The starting design is a 63-residue minibinder that meets its target, a type III secretion system chaperone from a gammaproteobacterium, mainly through one helix and two strands.

Target: MSQSVMENILAEFGASIGIPDLRPDAEQRCNLMFDDVAVSFELGGGDGSLYIYSLLGDVPETGAEAAYADLLGANYSFGGTGGSTLSVDPRTGGIVLIREERLEALRLPTFEAVVQDFVNVAEQWMNRIRKGEFGGPGDEVPEDPEPPGTPMMRV

Starting design: RLYAVLSEESLERIRERIREYFEFPNGAVDEEDVEEAMALVREGAGLRRLEDRNVYVIPIPPR

The two are predicted to dock like this:
Amino acid sequence: MSQSVMENILAEFGASIGIPDLRPDAEQRCNLMFDDVAVSFELGGGDGSLYIYSLLGDVPETGAEAAYADLLGANYSFGGTGGSTLSVDPRTGGIVLIREERLEALRLPTFEAVVQDFVNVAEQWMNRIRKGEFGGPGDEVPEDPEPPGTPMMRV
Amino acid sequence: RLYAVLSEESLERIRERIREYFEFPNGAVDEEDVEEAMALVREGAGLRRLEDRNVYVIPIPPR
């Protein structure tokens, strides 16, 4: 059952990072914050999907054309989104990063990697949006997130 | 043991992000929900990590 699979992966994930009893709420949602990056996890409507999404900011009132071009360019290359989709809520102007994962394929190491990549991409776009950095010479979007710095080697 | 304590500047930045996130769906936020989330952030500071990032559980406010 998709609900129990989500519960299990969240419990395993929470245990791996020191959060006991991490579980979704009654509406099958879970909100986490990774430093200042808020991320939501939400069970799809019984189709075995897990949605991972984050509000990144708003389309600027000035220079919106350049912002849309950069967002579309990032989606085209996949290199700028790391397997996620950038979308704009047409009612609010909110820019959202969304990623869908198949629950049946998730295991803890893969889930951790997906979350790390997602948070890195989201953080880079949040910073770019906040600074208004659209339409520059490098229409190239942020690269796929690099792993966090190499863990210290044990001597 | 003593755990790392976030600076007041960092806490205010986190509070503003939480408020923005809670407002996103419908343009309204209950400050009591923001304060509940901030209590969880303070409790978890320095204890829960994914790689080099602090991780906090934040509540989903009632709709």

The binder's second strand pairs backbone to backbone with target N31, M33 and D35. Its first helix lies across target M33, A38 and L55, while its first strand reaches target F13, I17 and G18. All structures and binding effects here are computed, not measured. Each round mutates the binder and is compared with the baseline, the best design so far.

Round 1 is Y56→F, in the second strand, where the tyrosine pairs with and rests against target M33. With this mutation, the binder is predicted to bind just as tightly, so the baseline stays. Phenylalanine keeps both interactions, suggesting that the hydroxyl adds little.

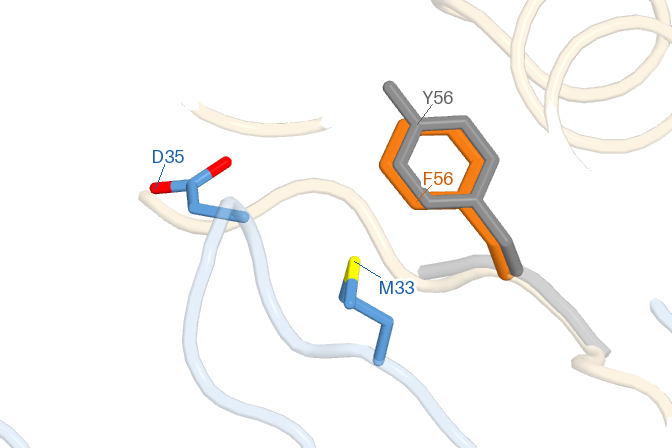
Y56→F beside target M33 and D35, with the old side chain gray, the new one orange and target residues blue. Each close-up shows one of several predicted models, with close polar atoms joined by dashes; the discussion ignores those that don't recur across predictions.

Round 2 is L50→R. This first-strand leucine nestles among target F13, I17, F34 and Q116. With arginine engineered in, the target is expected to find the binder a looser partner, and the mutation is dropped. No reliable pose emerges, probably because a mostly greasy patch accommodates a charge poorly.

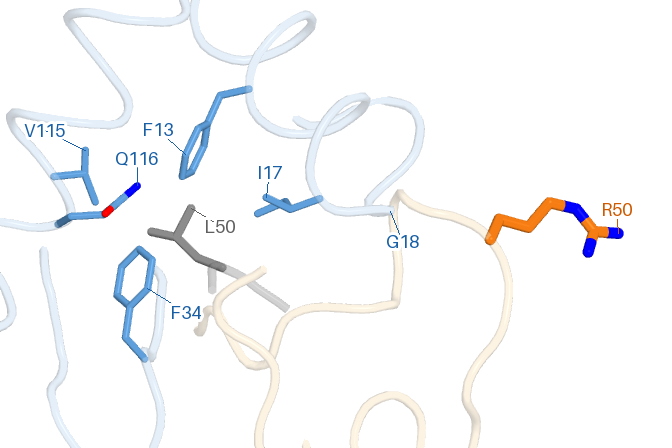
L50→R overlaid on the earlier pose, near target F13, I17, F34 and Q116.

Round 3 combines V55→I and I58→W in the second strand. The valine touches target I17, L32 and F34; the isoleucine pairs with target N31 and touches M33. The computed call is unfavorable, and neither is kept. The binding mode becomes uncertain. Both side chains grow, so crowding is plausible, but either could be responsible.

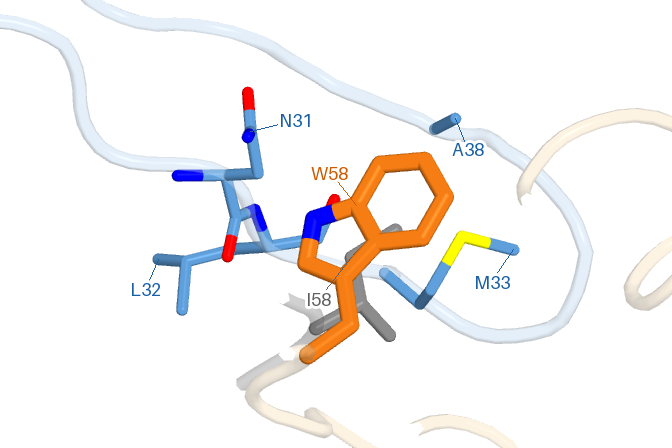
I58→W near target N31, L32, M33 and A38.

Round 4 tries R17→P in the first helix. The arginine lies against target M33 and M126 and hydrogen-bonds to the backbone of target D36 and L55. Proline may leave the binder less potent than the baseline in the prediction, so arginine stays. The model cannot place this variant convincingly. Proline cannot make those side-chain bonds and likely distorts the helix too.

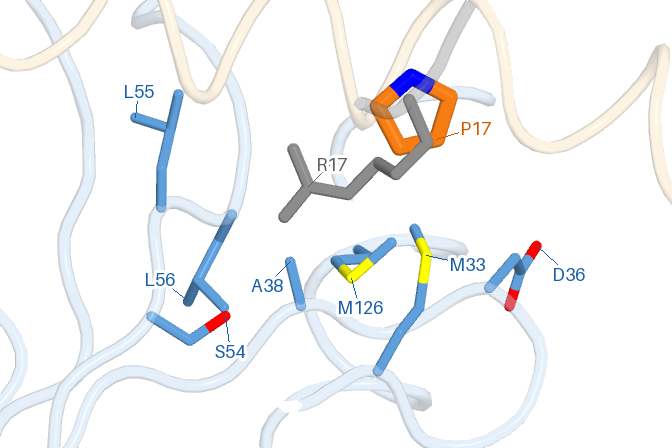
R17→P overlaid on the earlier pose, near target M33, D36, L55 and M126.

Round 5 shortens a loop residue that leans on target Q116, with E51→D. The binder appears to bind just as tightly in the model, and the baseline is unchanged. Aspartate only grazes Q116, so that contact probably matters little.

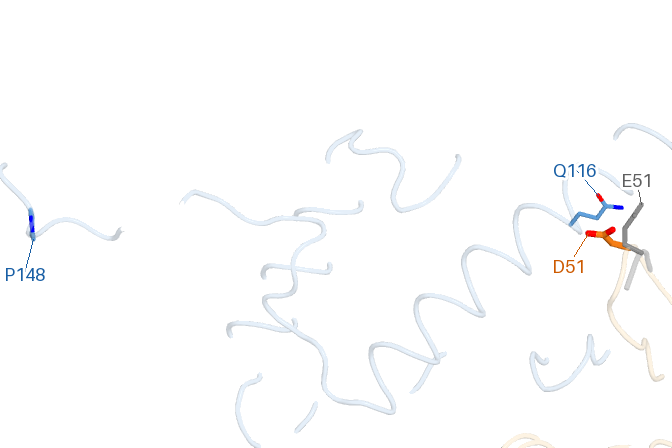
E51→D with target Q116 and P148.

Round 6 pairs R48→K with R49→E in the first strand. R48 contacts target G18 and I19 and hydrogen-bonds to the G18 backbone, while R49 just brushes target I17. The target is predicted to find this a looser partner, so both are discarded. With no dependable pose, the loss could reflect weaker contact at 48, the charge reversal at 49, or both.

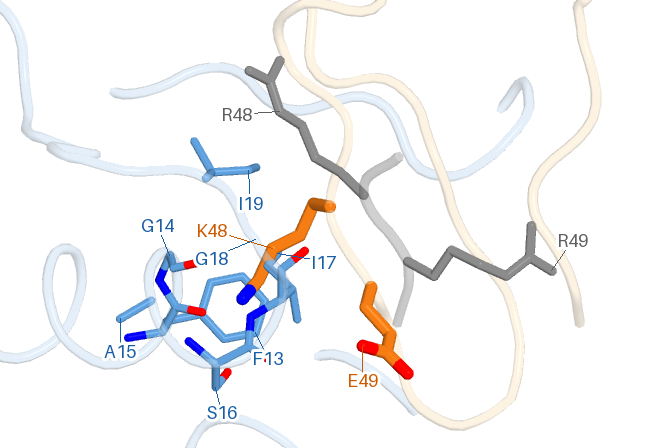
R48→K and R49→E overlaid on the earlier pose, beside target F13 through I19.

Round 7 is N54→Q, where the second strand hydrogen-bonds with target D35 through the backbone. The computed verdict is favorable, and Q54 enters the baseline. The same bonds persist with the longer amide, so the contacts do not explain the gain.

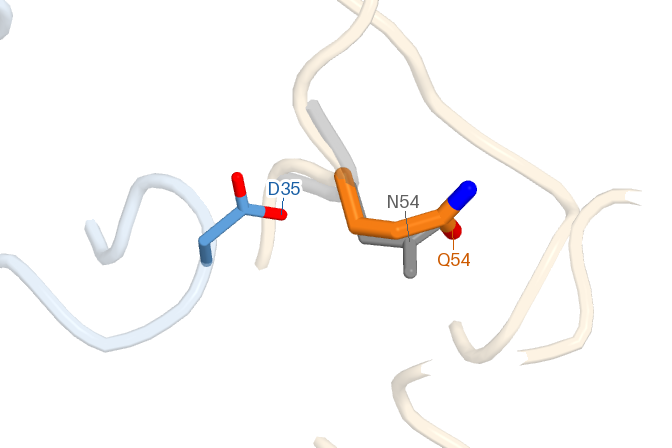
N54→Q beside target D35.

Round 8 tests P61→L, at a loop position that scarcely reaches target R29. The predicted potency matches the baseline's, and proline stays. Leucine is just as peripheral, which likely explains the indifference.

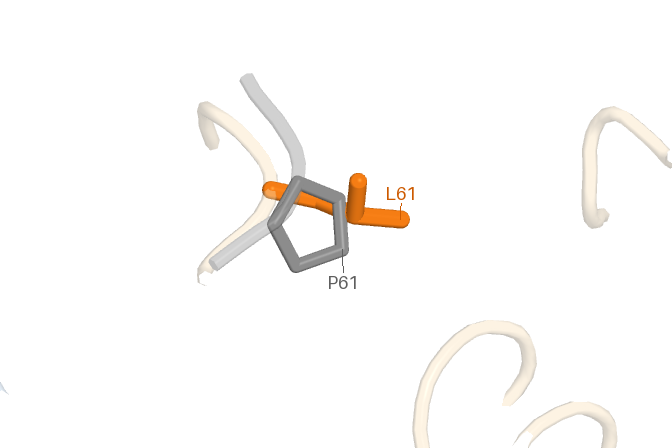
P61→L, with no target residue close enough to draw.

Round 9 combines R13→G and I58→F. In the first helix, R13 forms a salt bridge with target D36 and sits near target R130; I58 pairs with target N31 and touches L32. With these mutations, the binder is predicted to bind far less tightly, and both are rejected. No trustworthy pose remains. Glycine removes the bridge and may loosen the helix, while an aromatic at 58 again features in a loss, though neither effect is isolated.

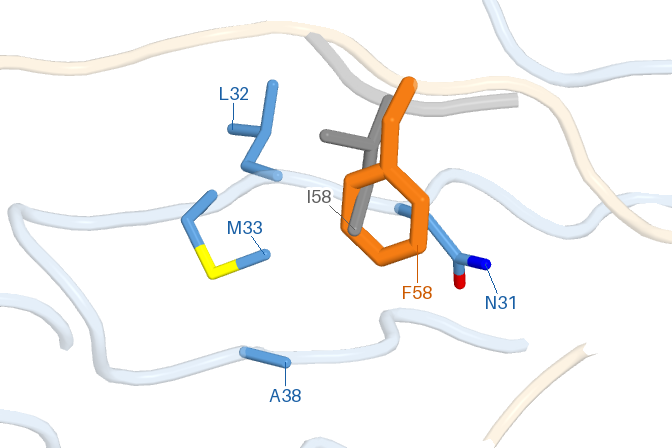
I58→F near target N31, L32, M33 and A38.

Round 10 brings R48→Y and I60→V. The arginine contacts target G18 and I19, and the loop isoleucine rests on target R29, C30 and N31. The target is expected to find this a far tighter partner, and both join the baseline. Y48 gives up the hydrogen bond to G18 but extends its packing to target P20, while V60 keeps the same neighbors. A ring lying along that target loop is an appealing explanation, but the credit belongs to the pair.

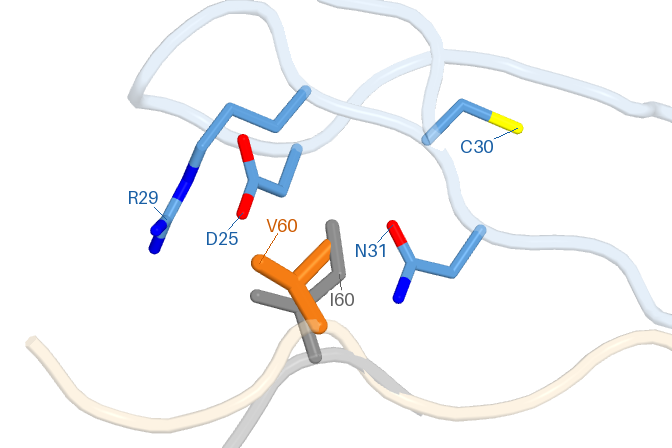
I60→V with target D25, R29, C30 and N31.

Round 11 is I14→H, at a first-helix position touching target M33 and D36. The computed call is neutral, so isoleucine stays. Histidine adds contact with target D35, including a hydrogen bond to its backbone. The cost of pulling a polar ring out of water may cancel that benefit.

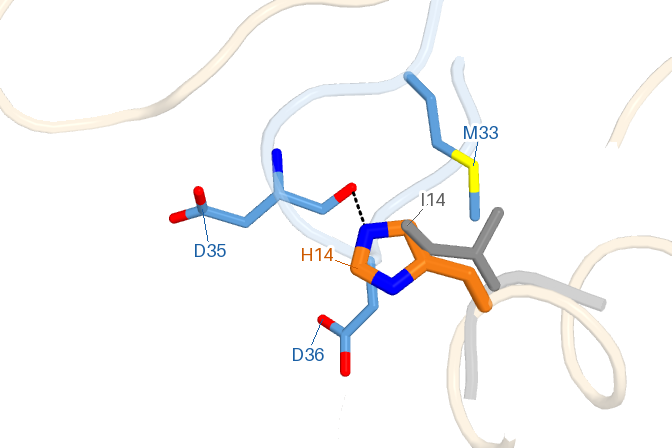
I14→H with target M33, D35 and D36.

Round 12 tries Q54→L, where glutamine's backbone bonds to target D35. Leucine is predicted to make the binder less potent than the baseline and is not kept. The backbone bonds survive, though binder I14 loses touch with target D36. A nonpolar side chain may suit this acidic neighborhood less well than an amide.

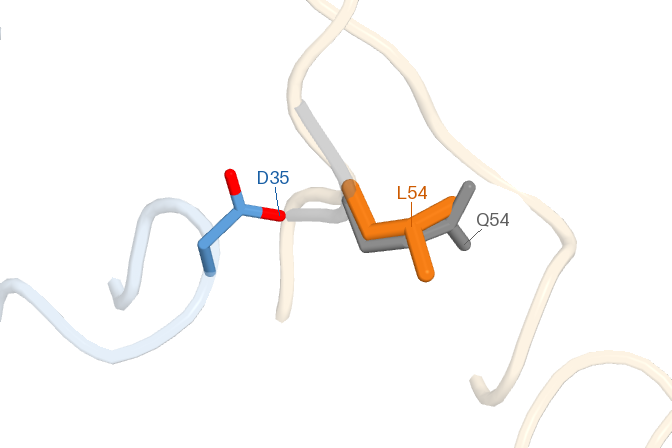
Q54→L beside target D35.

Round 13 combines R13→Y and V55→Y, replacing the salt-bridge partner of target D36 and the valine against target I17 and F34. The binder appears to bind far less tightly in the model, so the baseline stands. Its placement is no longer reliable. The lost charge and a bulky ring in a valine-sized space are both suspects.

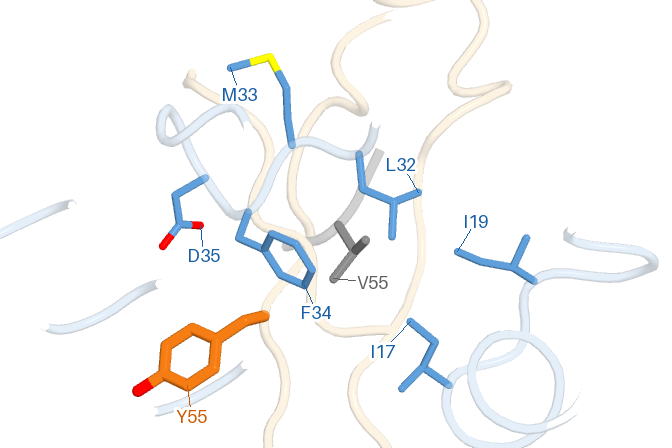
V55→Y overlaid on the earlier pose, near target I17, I19, L32 and F34.

Round 14 is F24→W. This first-helix phenylalanine began against target L55 and V96 but has no consistent contact in the current baseline. With tryptophan, the target is predicted to find a tighter partner, and the mutation is kept. W24 settles against target Y53, L55, T92 and V96 and hydrogen-bonds to target D89. The indole probably fills the site better while offering an NH that phenylalanine lacks.

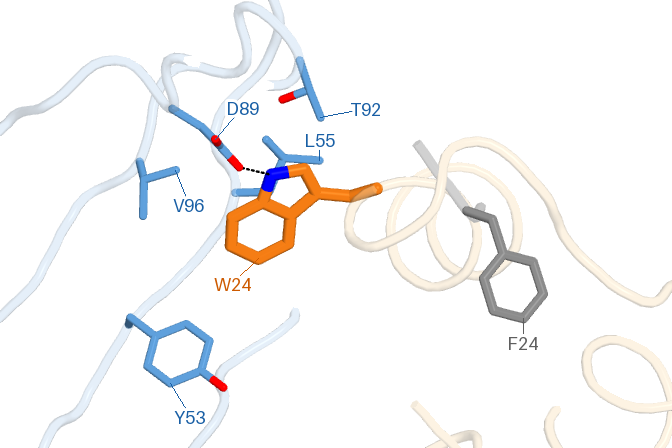
F24→W, with the old binder overlaid on the new pose, among target Y53, L55, D89, T92 and V96.

Round 15 pairs V5→P with Y56→F. The loop valine has no regular target contact, while the tyrosine pairs with target M33 and now also touches D35. The computed verdict is favorable, and both are carried forward. F56 keeps those contacts and P5 makes no steady ones, but binder R1 gains a salt bridge with target E123, and binder L2 touches and hydrogen-bonds to target D35. Proline may help position the N-terminus. Y56→F alone was neutral, but on an earlier baseline, so the credit remains uncertain.

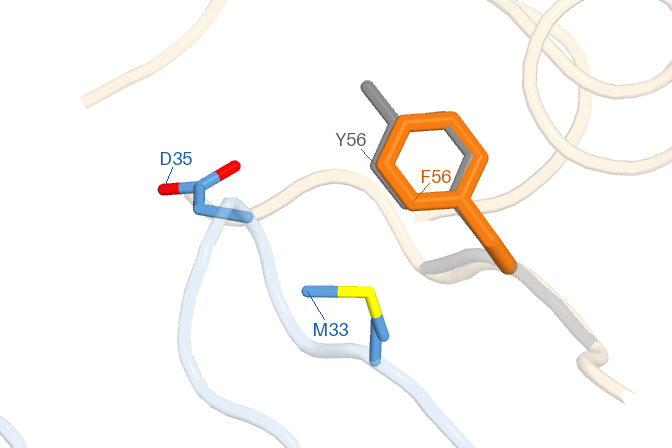
Y56→F beside target M33 and D35.

Round 16 combines E20→W and W24→K in the first helix. E20 touches target L55 and sits near the like-charged target D58; W24 occupies the site around target Y53, D89 and V96. The pair is expected to lower potency relative to the baseline and is dropped. W20 spreads over target L55 through D58 and hydrogen-bonds to target D58 and R154, but K24 merely grazes R154. Emptying the indole's site plausibly outweighs the new contacts.

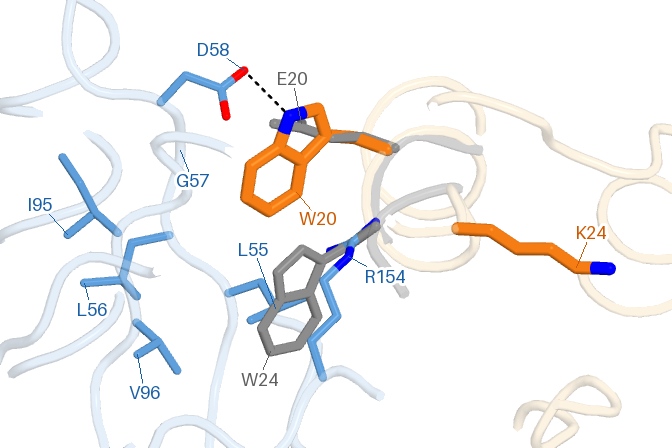
E20→W and W24→K near target L55 through D58, V96 and R154.

Round 17 makes I18→L and D33→E. The isoleucine rests on target M33, while the aspartate, in the binder's second helix, has no lasting target contact. The binder is predicted to bind less tightly, and neither is retained. L18 still touches M33 and E33 stays off the interface, but binder Y21 loses its hydrogen bond to the target Y53 backbone. A small shift of the first helix might be responsible.

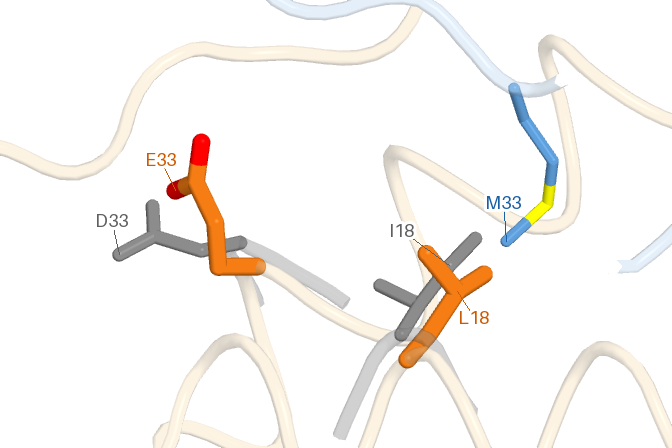
I18→L and D33→E, shown with target M33.

Round 18 is L47→Y, at a loop residue that only skims target I17. The target is expected to find this a looser partner, so leucine stays. Tyrosine makes no closer contact, and binder R1 and L2 lose their hold on target E123 and D35. The effect may be indirect, through the binder's own packing.

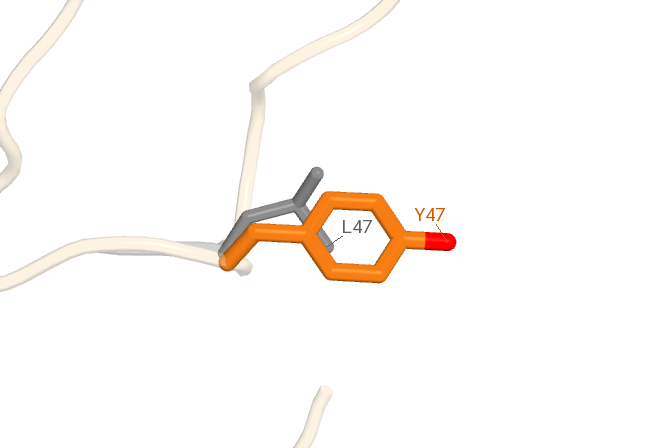
L47→Y, with no target residue near enough to show.

Round 19 tests Q54→R, at the position whose backbone pairs with target D35. The computed call is unfavorable, and glutamine stays. Arginine preserves the pairing but forms no salt bridge with D35. Binder R63 gains one with target E27, while the R1 and L2 contacts disappear. As with leucine, the backbone bonds alone cannot account for the result.

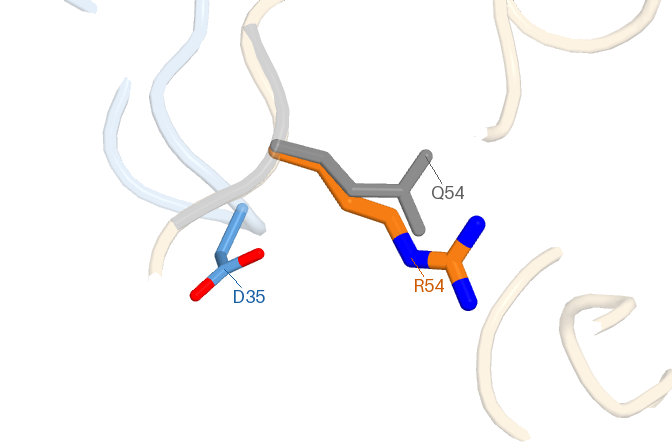
Q54→R beside target D35.

The best design overall is the one from round 15, carrying V5→P, F24→W, R48→Y, N54→Q, Y56→F and I60→V. It is predicted to bind far better than the start, with a confidently modelled interface.

Final design: RLYAPLSEESLERIRERIREYFEWPNGAVDEEDVEEAMALVREGAGLYRLEDRQVFVIPVPPR

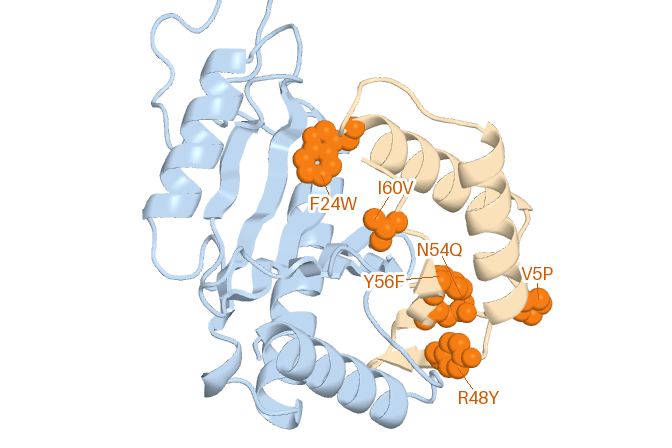
The final complex, with the target pale blue, the binder pale orange and side chains that differ from the start as orange spheres.

For this target, the predictions favor a binder strand paired with target N31, M33 and D35 through binder positions 58, 56 and 54. Glutamine does best of the residues tried at 54, and either aromatic tested suits 56. Binder L50, V55 and V57 cover the hydrophobic surface of target F13, I17, I19, L32 and F34, while binder R53 bridges to target E123. Y48 against target G18 through P20 and V60 against target R29 through N31 are favored as a pair.

On the helix, the models favor tryptophan at 24, supplying both packing and a hydrogen bond to target D89. They retain binder R17 and Y21 for bonds to the target backbone, and binder R13 opposite target D36. The changes to avoid are proline at 17, arginine at 50, tyrosine at 47, and leucine or arginine at 54. Enlarging 55 or 58, or replacing R13 or W24, also looks risky, though those losses all come from paired mutations.